The starting design is a nanobody that lies against a bacterial NIPSNAP domain-containing protein, using its three binding loops (CDRs) and part of its framework. Every structure and binding outcome here comes from computation, with nothing measured.

Target sequence: MLRVIHAYHVKPGIDEEAFVEWLDSQLDEVTRRFGCVGRKTWVFLDGFEGTYDRHKDIRRPRYLNEAFWVGEEAANNFRQWLLSPEGEPLRRRWFDSITDHTVLRYVDYEPARVVTDD

Starting nanobody: QVQLVESGGGLVQAGGSLRLSCTASGRLSDDVVMAWFRQAPGKEREFLATVYWSDGRAYYMDSVKGRFTISRDKGKNTVYLQMDSLKPEDTAVYYCTAAYPDSSSKQYWGQGTQVTVSS

Predicted structure:
Amino acid sequence: MLRVIHAYHVKPGIDEEAFVEWLDSQLDEVTRRFGCVGRKTWVFLDGFEGTYDRHKDIRRPRYLNEAFWVGEEAANNFRQWLLSPEGEPLRRRWFDSITDHTVLRYVDYEPARVVTDD
Amino acid sequence: QVQLVESGGGLVQAGGSLRLSCTASGRLSDDVVMAWFRQAPGKEREFLATVYWSDGRAYYMDSVKGRFTISRDKGKNTVYLQMDSLKPEDTAVYYCTAAYPDSSSKQYWGQGTQVTVSS
Repeated sequence: MLRVIHAYHVKPGIDEEAFVEWLDSQLDEVTRRFGCVGRKTWVFLDGFEGTYDRHKDIRRPRYLNEAFWVGEEAANNFRQWLLSPEGEPLRRRWFDSITDHTVLRYVDYEPARVVTDD
Repeated sequence: QVQLVESGGGLVQAGGSLRLSCTASGRLSDDVVMAWFRQAPGKEREFLATVYWSDGRAYYMDSVKGRFTISRDKGKNTVYLQMDSLKPEDTAVYYCTAAYPDSSSKQYWGQGTQVTVSS
């Protein structure tokens, strides 16, 4: 399973609560078309550095959009749809409203296996 | 946990049809997402279609849209892939998967079934 995380802040001057609610609803609807298994919006609580030290100068993402996909190709098809004319209204409002946007992609941890075909 | 067993693969002539089946051990929860993938030799695994177990809604990739139909039968605990108008490029091992929407990332795969389309 592929996990995709969008980390972001909302730009100054945007109604943050209304935007996040709009985005959460839109992503719930659209990602189902492309093999999304589940998704959730997370709000930052707090964070620590090193051995649990707090560091005030580190800017942390305010929000995460976390999504799980049946496979990488499914998630890639959603991204291609976002880049298409059909996805442009969602893509434009989404990415024009946020800052400090980072995308992280994770797969299941699978330890190296012994090769047995010798 | 859940075991998935694919069946219905085989050799078929171009233009022909096959129906693949994927039967799960035990009852699937309503929030499960079922999908079909395929992998041809030397290629990356390709996502084909998905069906939501709860409502039976299906979505297709462009490569198979109009030729393949995914469906499910809750009573038989089974997902199907009806493949029509088969082409030699559809030759692959076909895999069924069941994915659960939770933070544990539980996803189960079948062993695969070989489909060979001769020209």

Numbering runs sequentially along each chain, not by an antibody scheme. The binder's V33, A99 and P101 gather around target V37, on a strand. In CDR2, Y52, D55 and Y59 meet the target helix carrying R32. Framework residues cover target F34, V70, A74 and N77, while CDR3 reaches target M1 and R3. Each trial alters the parent sequence, meaning the best binder so far.

What does Q107->E do? In CDR3, Q107 hydrogen-bonds to the backbone of target M1 and V70 and rests against M1.

Prediction: The calculation strongly favors it, and E107 enters the parent sequence. Glutamate keeps the bond to M1, trades the bond to V70 for packing, and still lies against M1. Binder T97 and W109 now meet target V70, while A35 and F47 leave it. An acid of the same length may suit the target's positively charged amino terminus, or the benefit may lie in this repacking.

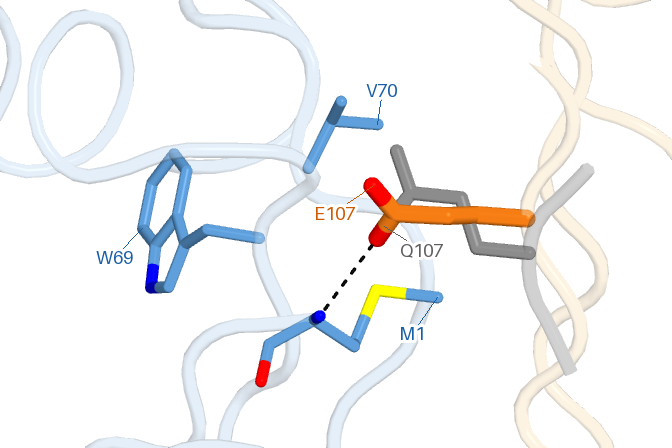
Q107->E beside target M1, W69 and V70, with the old side chain gray, the new one orange and target residues blue. Only one of the repeated predictions is pictured each time, with dashes for its possible hydrogen bonds; the description keeps to bonds found in a majority of the models.

How does Y59->E fare? This CDR2 tyrosine lies against target R32 and R33.

Prediction: It is strongly disfavored, and no reliable binding arrangement emerges. An acid looks like a natural partner for arginines, but their long side chains probably gain more from a broad ring to lie on.

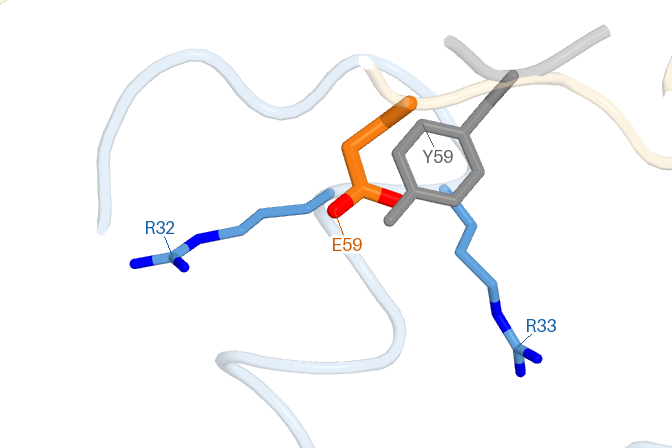
Y59->E with target R32 and R33.

What follows from Y52->D, R57->W and T97->V together? Y52 hydrogen-bonds to the backbone of target R32 and C36 and packs against R32. Binder R57 only grazes R32, and T97 contacts target V70.

Prediction: The calculation strongly disfavors the set and cannot place the binder with confidence. Aspartate is plausibly too short to make the tyrosine's bonds, though any of the replacements could contribute.

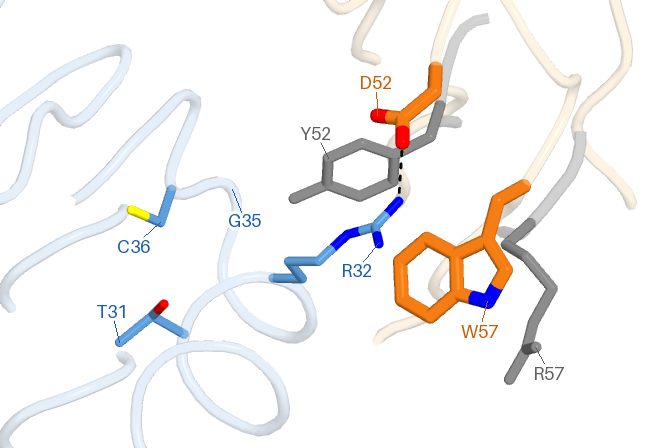
Y52->D and R57->W near target T31, R32, G35 and C36.

And Y52->G with P101->V and S105->T? Y52 holds the target backbone at R32 and C36, P101 sits against target V37, and S105 brushes target M1, R3 and F68.

Prediction: This variant is also strongly disfavored, its placement uncertain. Glycine removes a whole contacting side chain and losing proline may loosen CDR3, but the effects cannot be separated.

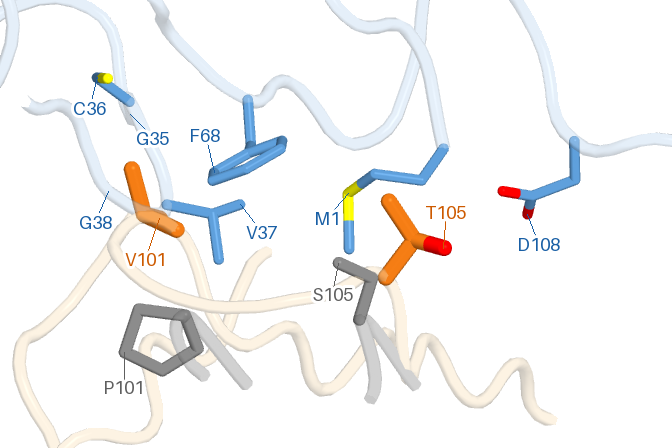
P101->V and S105->T, overlaid on the earlier design's pose, near target M1, V37, F68 and D108.

What happens with R57->K, Y100->A and K106->R? All sit at the fringe: R57 skims target R32, Y100 target M1 and V37, and K106 target M1.

Prediction: The combination is favored by the calculation, and all three join the parent sequence. R106 forms a salt bridge with target D118, while K57 and A100 remain peripheral. Binder F37 gains contact with target E73, and A99 with target M1. Arginine's reach and broad charged tip may explain the gain, although no replacement is tested alone.

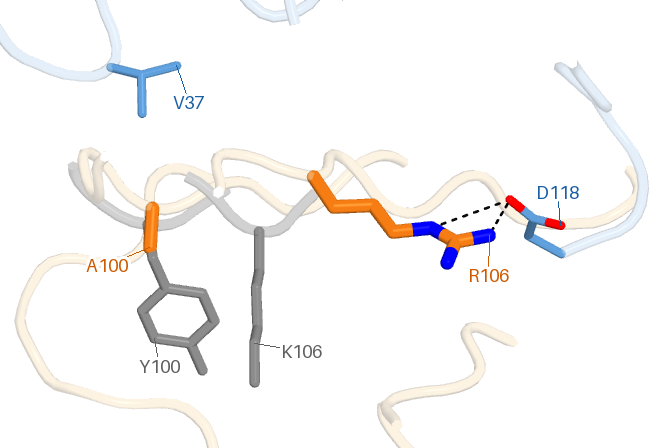
K106->R and Y100->A with target V37 and D118.

How do Y52->L, Y59->W and S103->L compare? Y52 keeps its backbone bonds and now packs against target G35 as well as R32. Y59 covers target R32 and R33, and S103 hardly reaches target R3.

Prediction: They are strongly disfavored, leaving no dependable model of the complex. Leucine cannot hydrogen-bond through its side chain, and tryptophan may fit differently from tyrosine; either could matter.

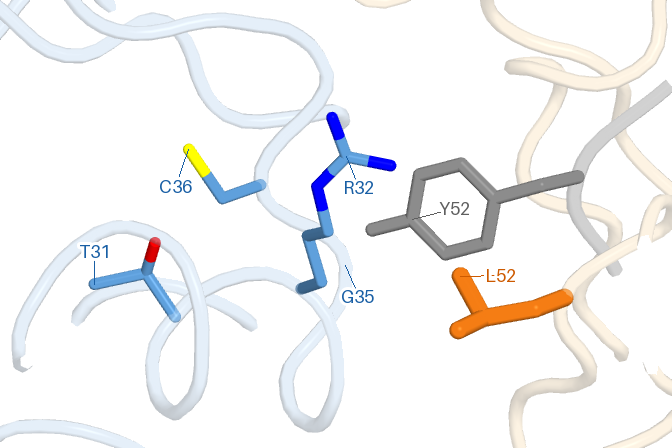
Y52->L near target T31, R32, G35 and C36.

What comes of A99->L, R106->K and E107->D? A99 nestles against target M1 and V37, and R106 pairs with target D118. E107 bonds to target M1 and contacts V70, but lies near the like charge of target D108.

Prediction: The calculation comes out strongly against this set, with no trustworthy pose. Leucine may crowd the alanine's space, while the shorter charged residues may fall short of their partners.

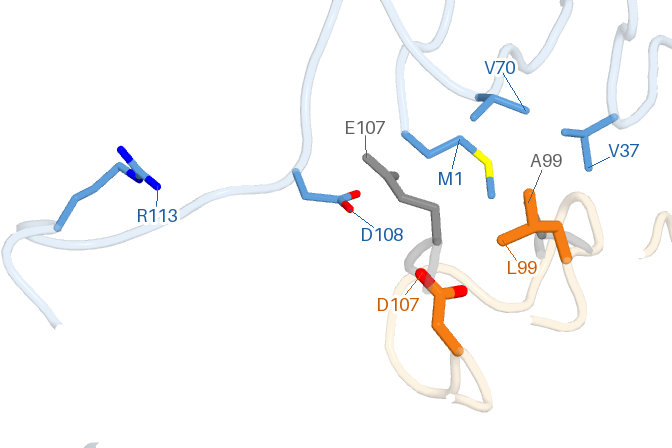
A99->L and E107->D among target M1, V37, V70, D108 and R113.

What about D31->N, Y52->H and Y59->R? D31, in CDR1, has no consistent target contact, whereas both tyrosines lean on target R32.

Prediction: Strongly disfavored, this variant finds no convincing placement. Histidine may not span the distance to the target backbone, and R59 would bring positive charge toward target R32 and R33.

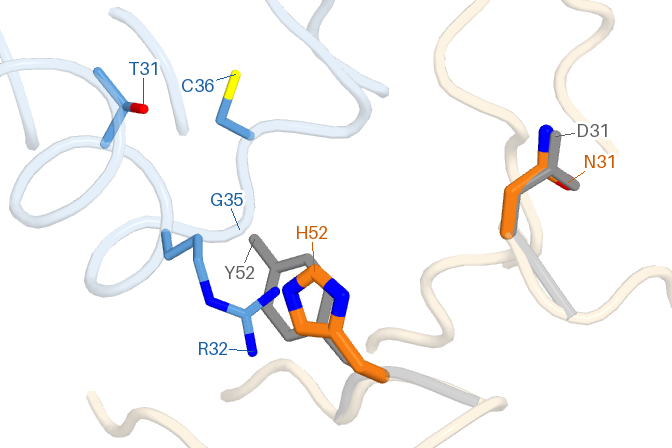
Y52->H and D31->N, overlaid on the earlier design's pose, with target T31, R32, G35 and C36.

Where do Y52->E, D55->Q and P101->W lead? Y52 bonds to the target backbone, D55 forms a salt bridge with target R32, and P101 touches target V37.

Prediction: The result is strongly disfavored, and the binding arrangement is unresolved. Losing the ring, neutralizing the bridge and adding bulk by V37 are all possible causes.

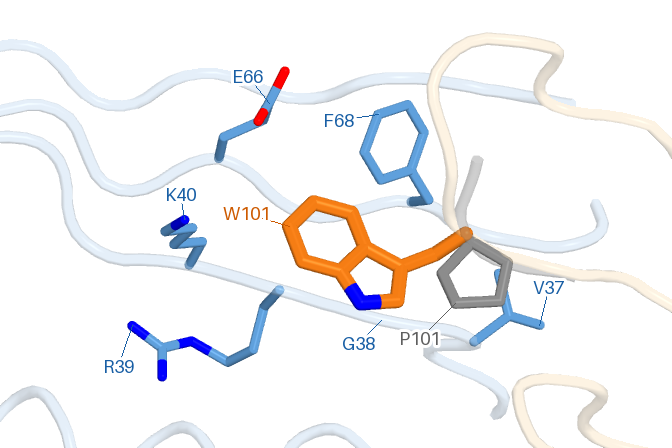
P101->W near target V37, G38, R39, K40, E66 and F68.

What does A99->I do alone? The alanine's methyl group meets target M1 and V37.

Prediction: The calculation strongly disfavors it and yields no reliable pose. Since isoleucine is also nonpolar, the likely problem is its size and branching in a tight space.

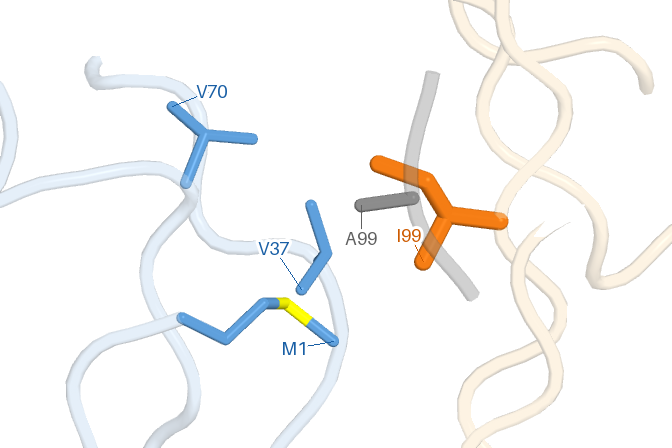
A99->I beside target M1, V37 and V70.

How do Y59->V, A99->P and S105->Y fare? Y59 rests on target R32 and R33, A99 on target M1 and V37, and S105 lightly touches target M1 and D108.

Prediction: Together they are strongly disfavored, with no clear docking position. Valine offers the arginines less surface and proline may distort CDR3, but neither can be singled out.

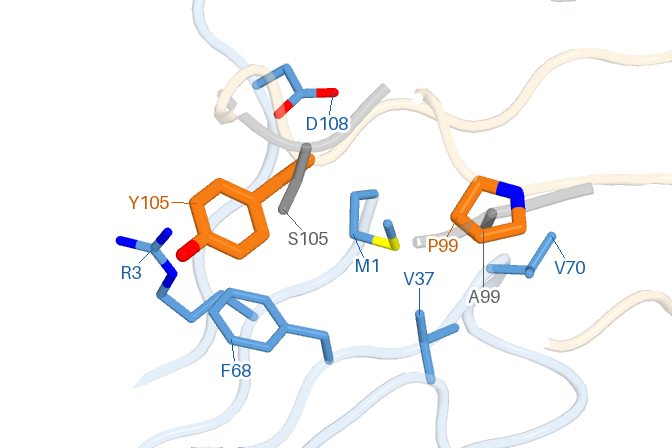
S105->Y and A99->P, overlaid on the earlier design's pose, near target M1, R3, V37, V70 and D108.

What is the effect of D31->V, Y52->F and D55->Y? D31 makes no lasting contact, Y52 bonds to the backbone of target R32 and C36, and D55 pairs with R32's charge.

Prediction: The calculation strongly disfavors the trio, and the pose is uncertain. Phenylalanine keeps the ring without its hydroxyl, hinting that the hydroxyl matters, but the acid at 55 disappears too.

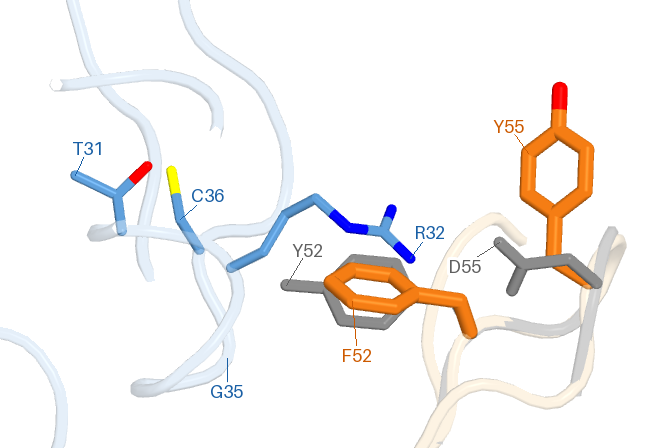
Y52->F and D55->Y, overlaid on the earlier design's pose, near target T31, R32, G35 and C36.

And K57->S, A99->F and E107->Q? K57 grazes target R32, A99 contacts target M1 and V37, and E107 engages target M1 and V70.

Prediction: This set is strongly disfavored and gives no credible complex. A ring at 99 probably crowds the site, and Q107 reverses an earlier gain.

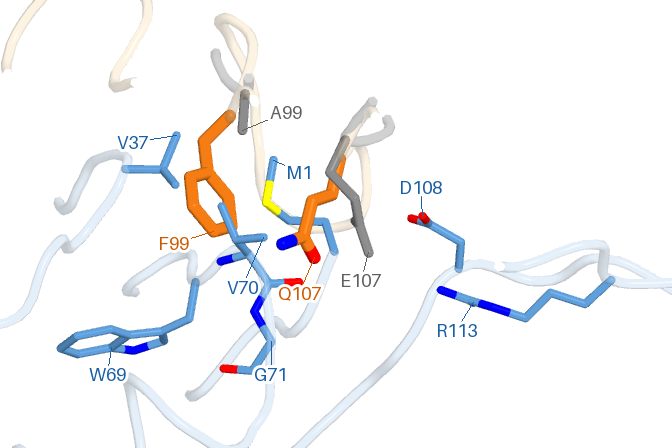
A99->F and E107->Q, overlaid on the earlier design's pose, near target M1, V37, V70 and D108.

What happens with A99->S? Again, the alanine sits against target M1 and V37.

Prediction: Serine is disfavored, though less severely than isoleucine. It keeps contact with V37 but loses M1. A small side chain seems to fit, while a hydroxyl probably suits these nonpolar neighbors less well than a plain methyl.

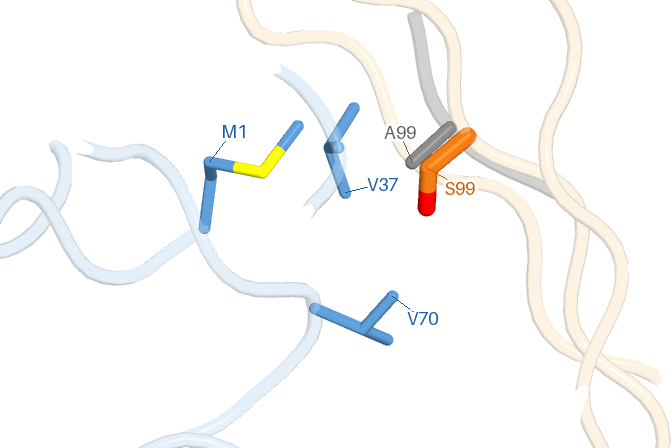
A99->S beside target M1, V37 and V70.

How does V33->F turn out? This CDR1 valine packs against target V37.

Prediction: The calculation strongly disfavors it, and the binder has no settled position. Phenylalanine is probably too large, suggesting that space around target V37 is tight on this side too.

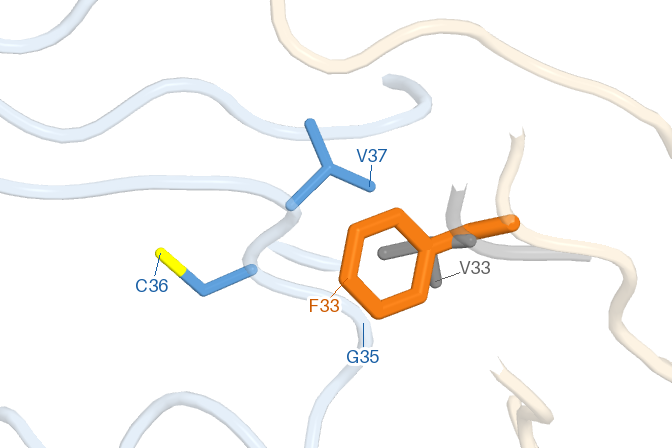
V33->F near target G35, C36 and V37.

What follows from K57->S, R106->K and E107->D? K57 skims target R32, R106 bridges to target D118, and E107 holds target M1 and V70.

Prediction: The variant is disfavored, though it keeps a pose. S57 hydrogen-bonds to target R32, but K106 and D107 make no steady contacts, plausibly for lack of reach. Target V70 exchanges binder T97 and W109 for V33, A35 and F47, and A99 loses target M1. The same replacements at 106 and 107 gave no reliable pose alongside A99->L, which points toward that leucine, although position 57 also differs.

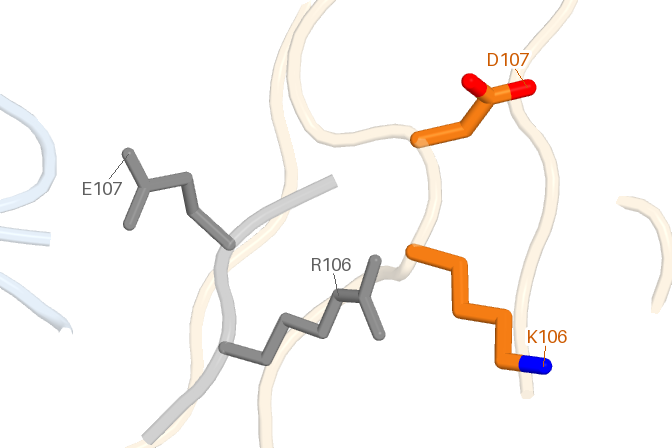
E107->D and R106->K, with the old binder overlaid on the new pose and no target residue near enough to draw.

The best design overall carries R57->K, Y100->A, K106->R and Q107->E. The calculation strongly favors it over the start and models its interface with confidence.

Final nanobody: QVQLVESGGGLVQAGGSLRLSCTASGRLSDDVVMAWFRQAPGKEREFLATVYWSDGKAYYMDSVKGRFTISRDKGKNTVYLQMDSLKPEDTAVYYCTAAAPDSSSREYWGQGTQVTVSS

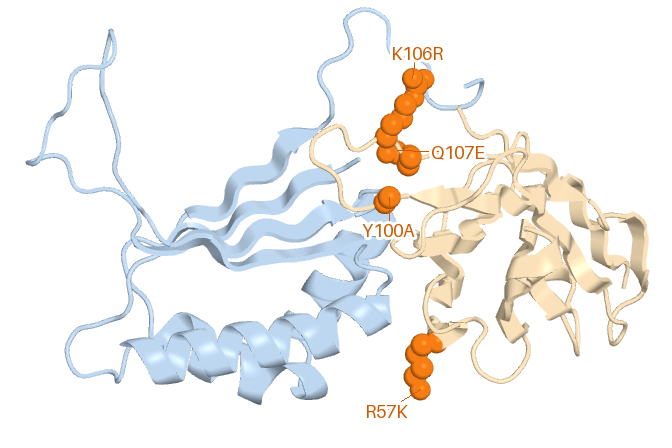
The whole final complex, with the target pale blue, the binder pale orange and side chains that differ from the start as orange spheres.

For this target, the predictions favor compact nonpolar residues around target V37: binder V33, A99 and P101. Added bulk at 33 or 99 is strongly disfavored, and even a small polar group at 99 costs something. Around target R32 and R33, they favor keeping Y59's ring, Y52's ring and hydroxyl, and D55's acid, although 52 and 55 change only in combinations.

In CDR3, the predictions favor glutamate at 107 against target M1 and, less certainly, arginine at 106 reaching target D118; shortening both is best avoided. The modelled interface also rests on binder F37, T97 and W109 at target V70, F47 and M61 at target F34, and a salt bridge from R45 to target E73. The predicted gains come from refining CDR3 and the fringe while leaving the tyrosines and the snug contacts at target V37 in place.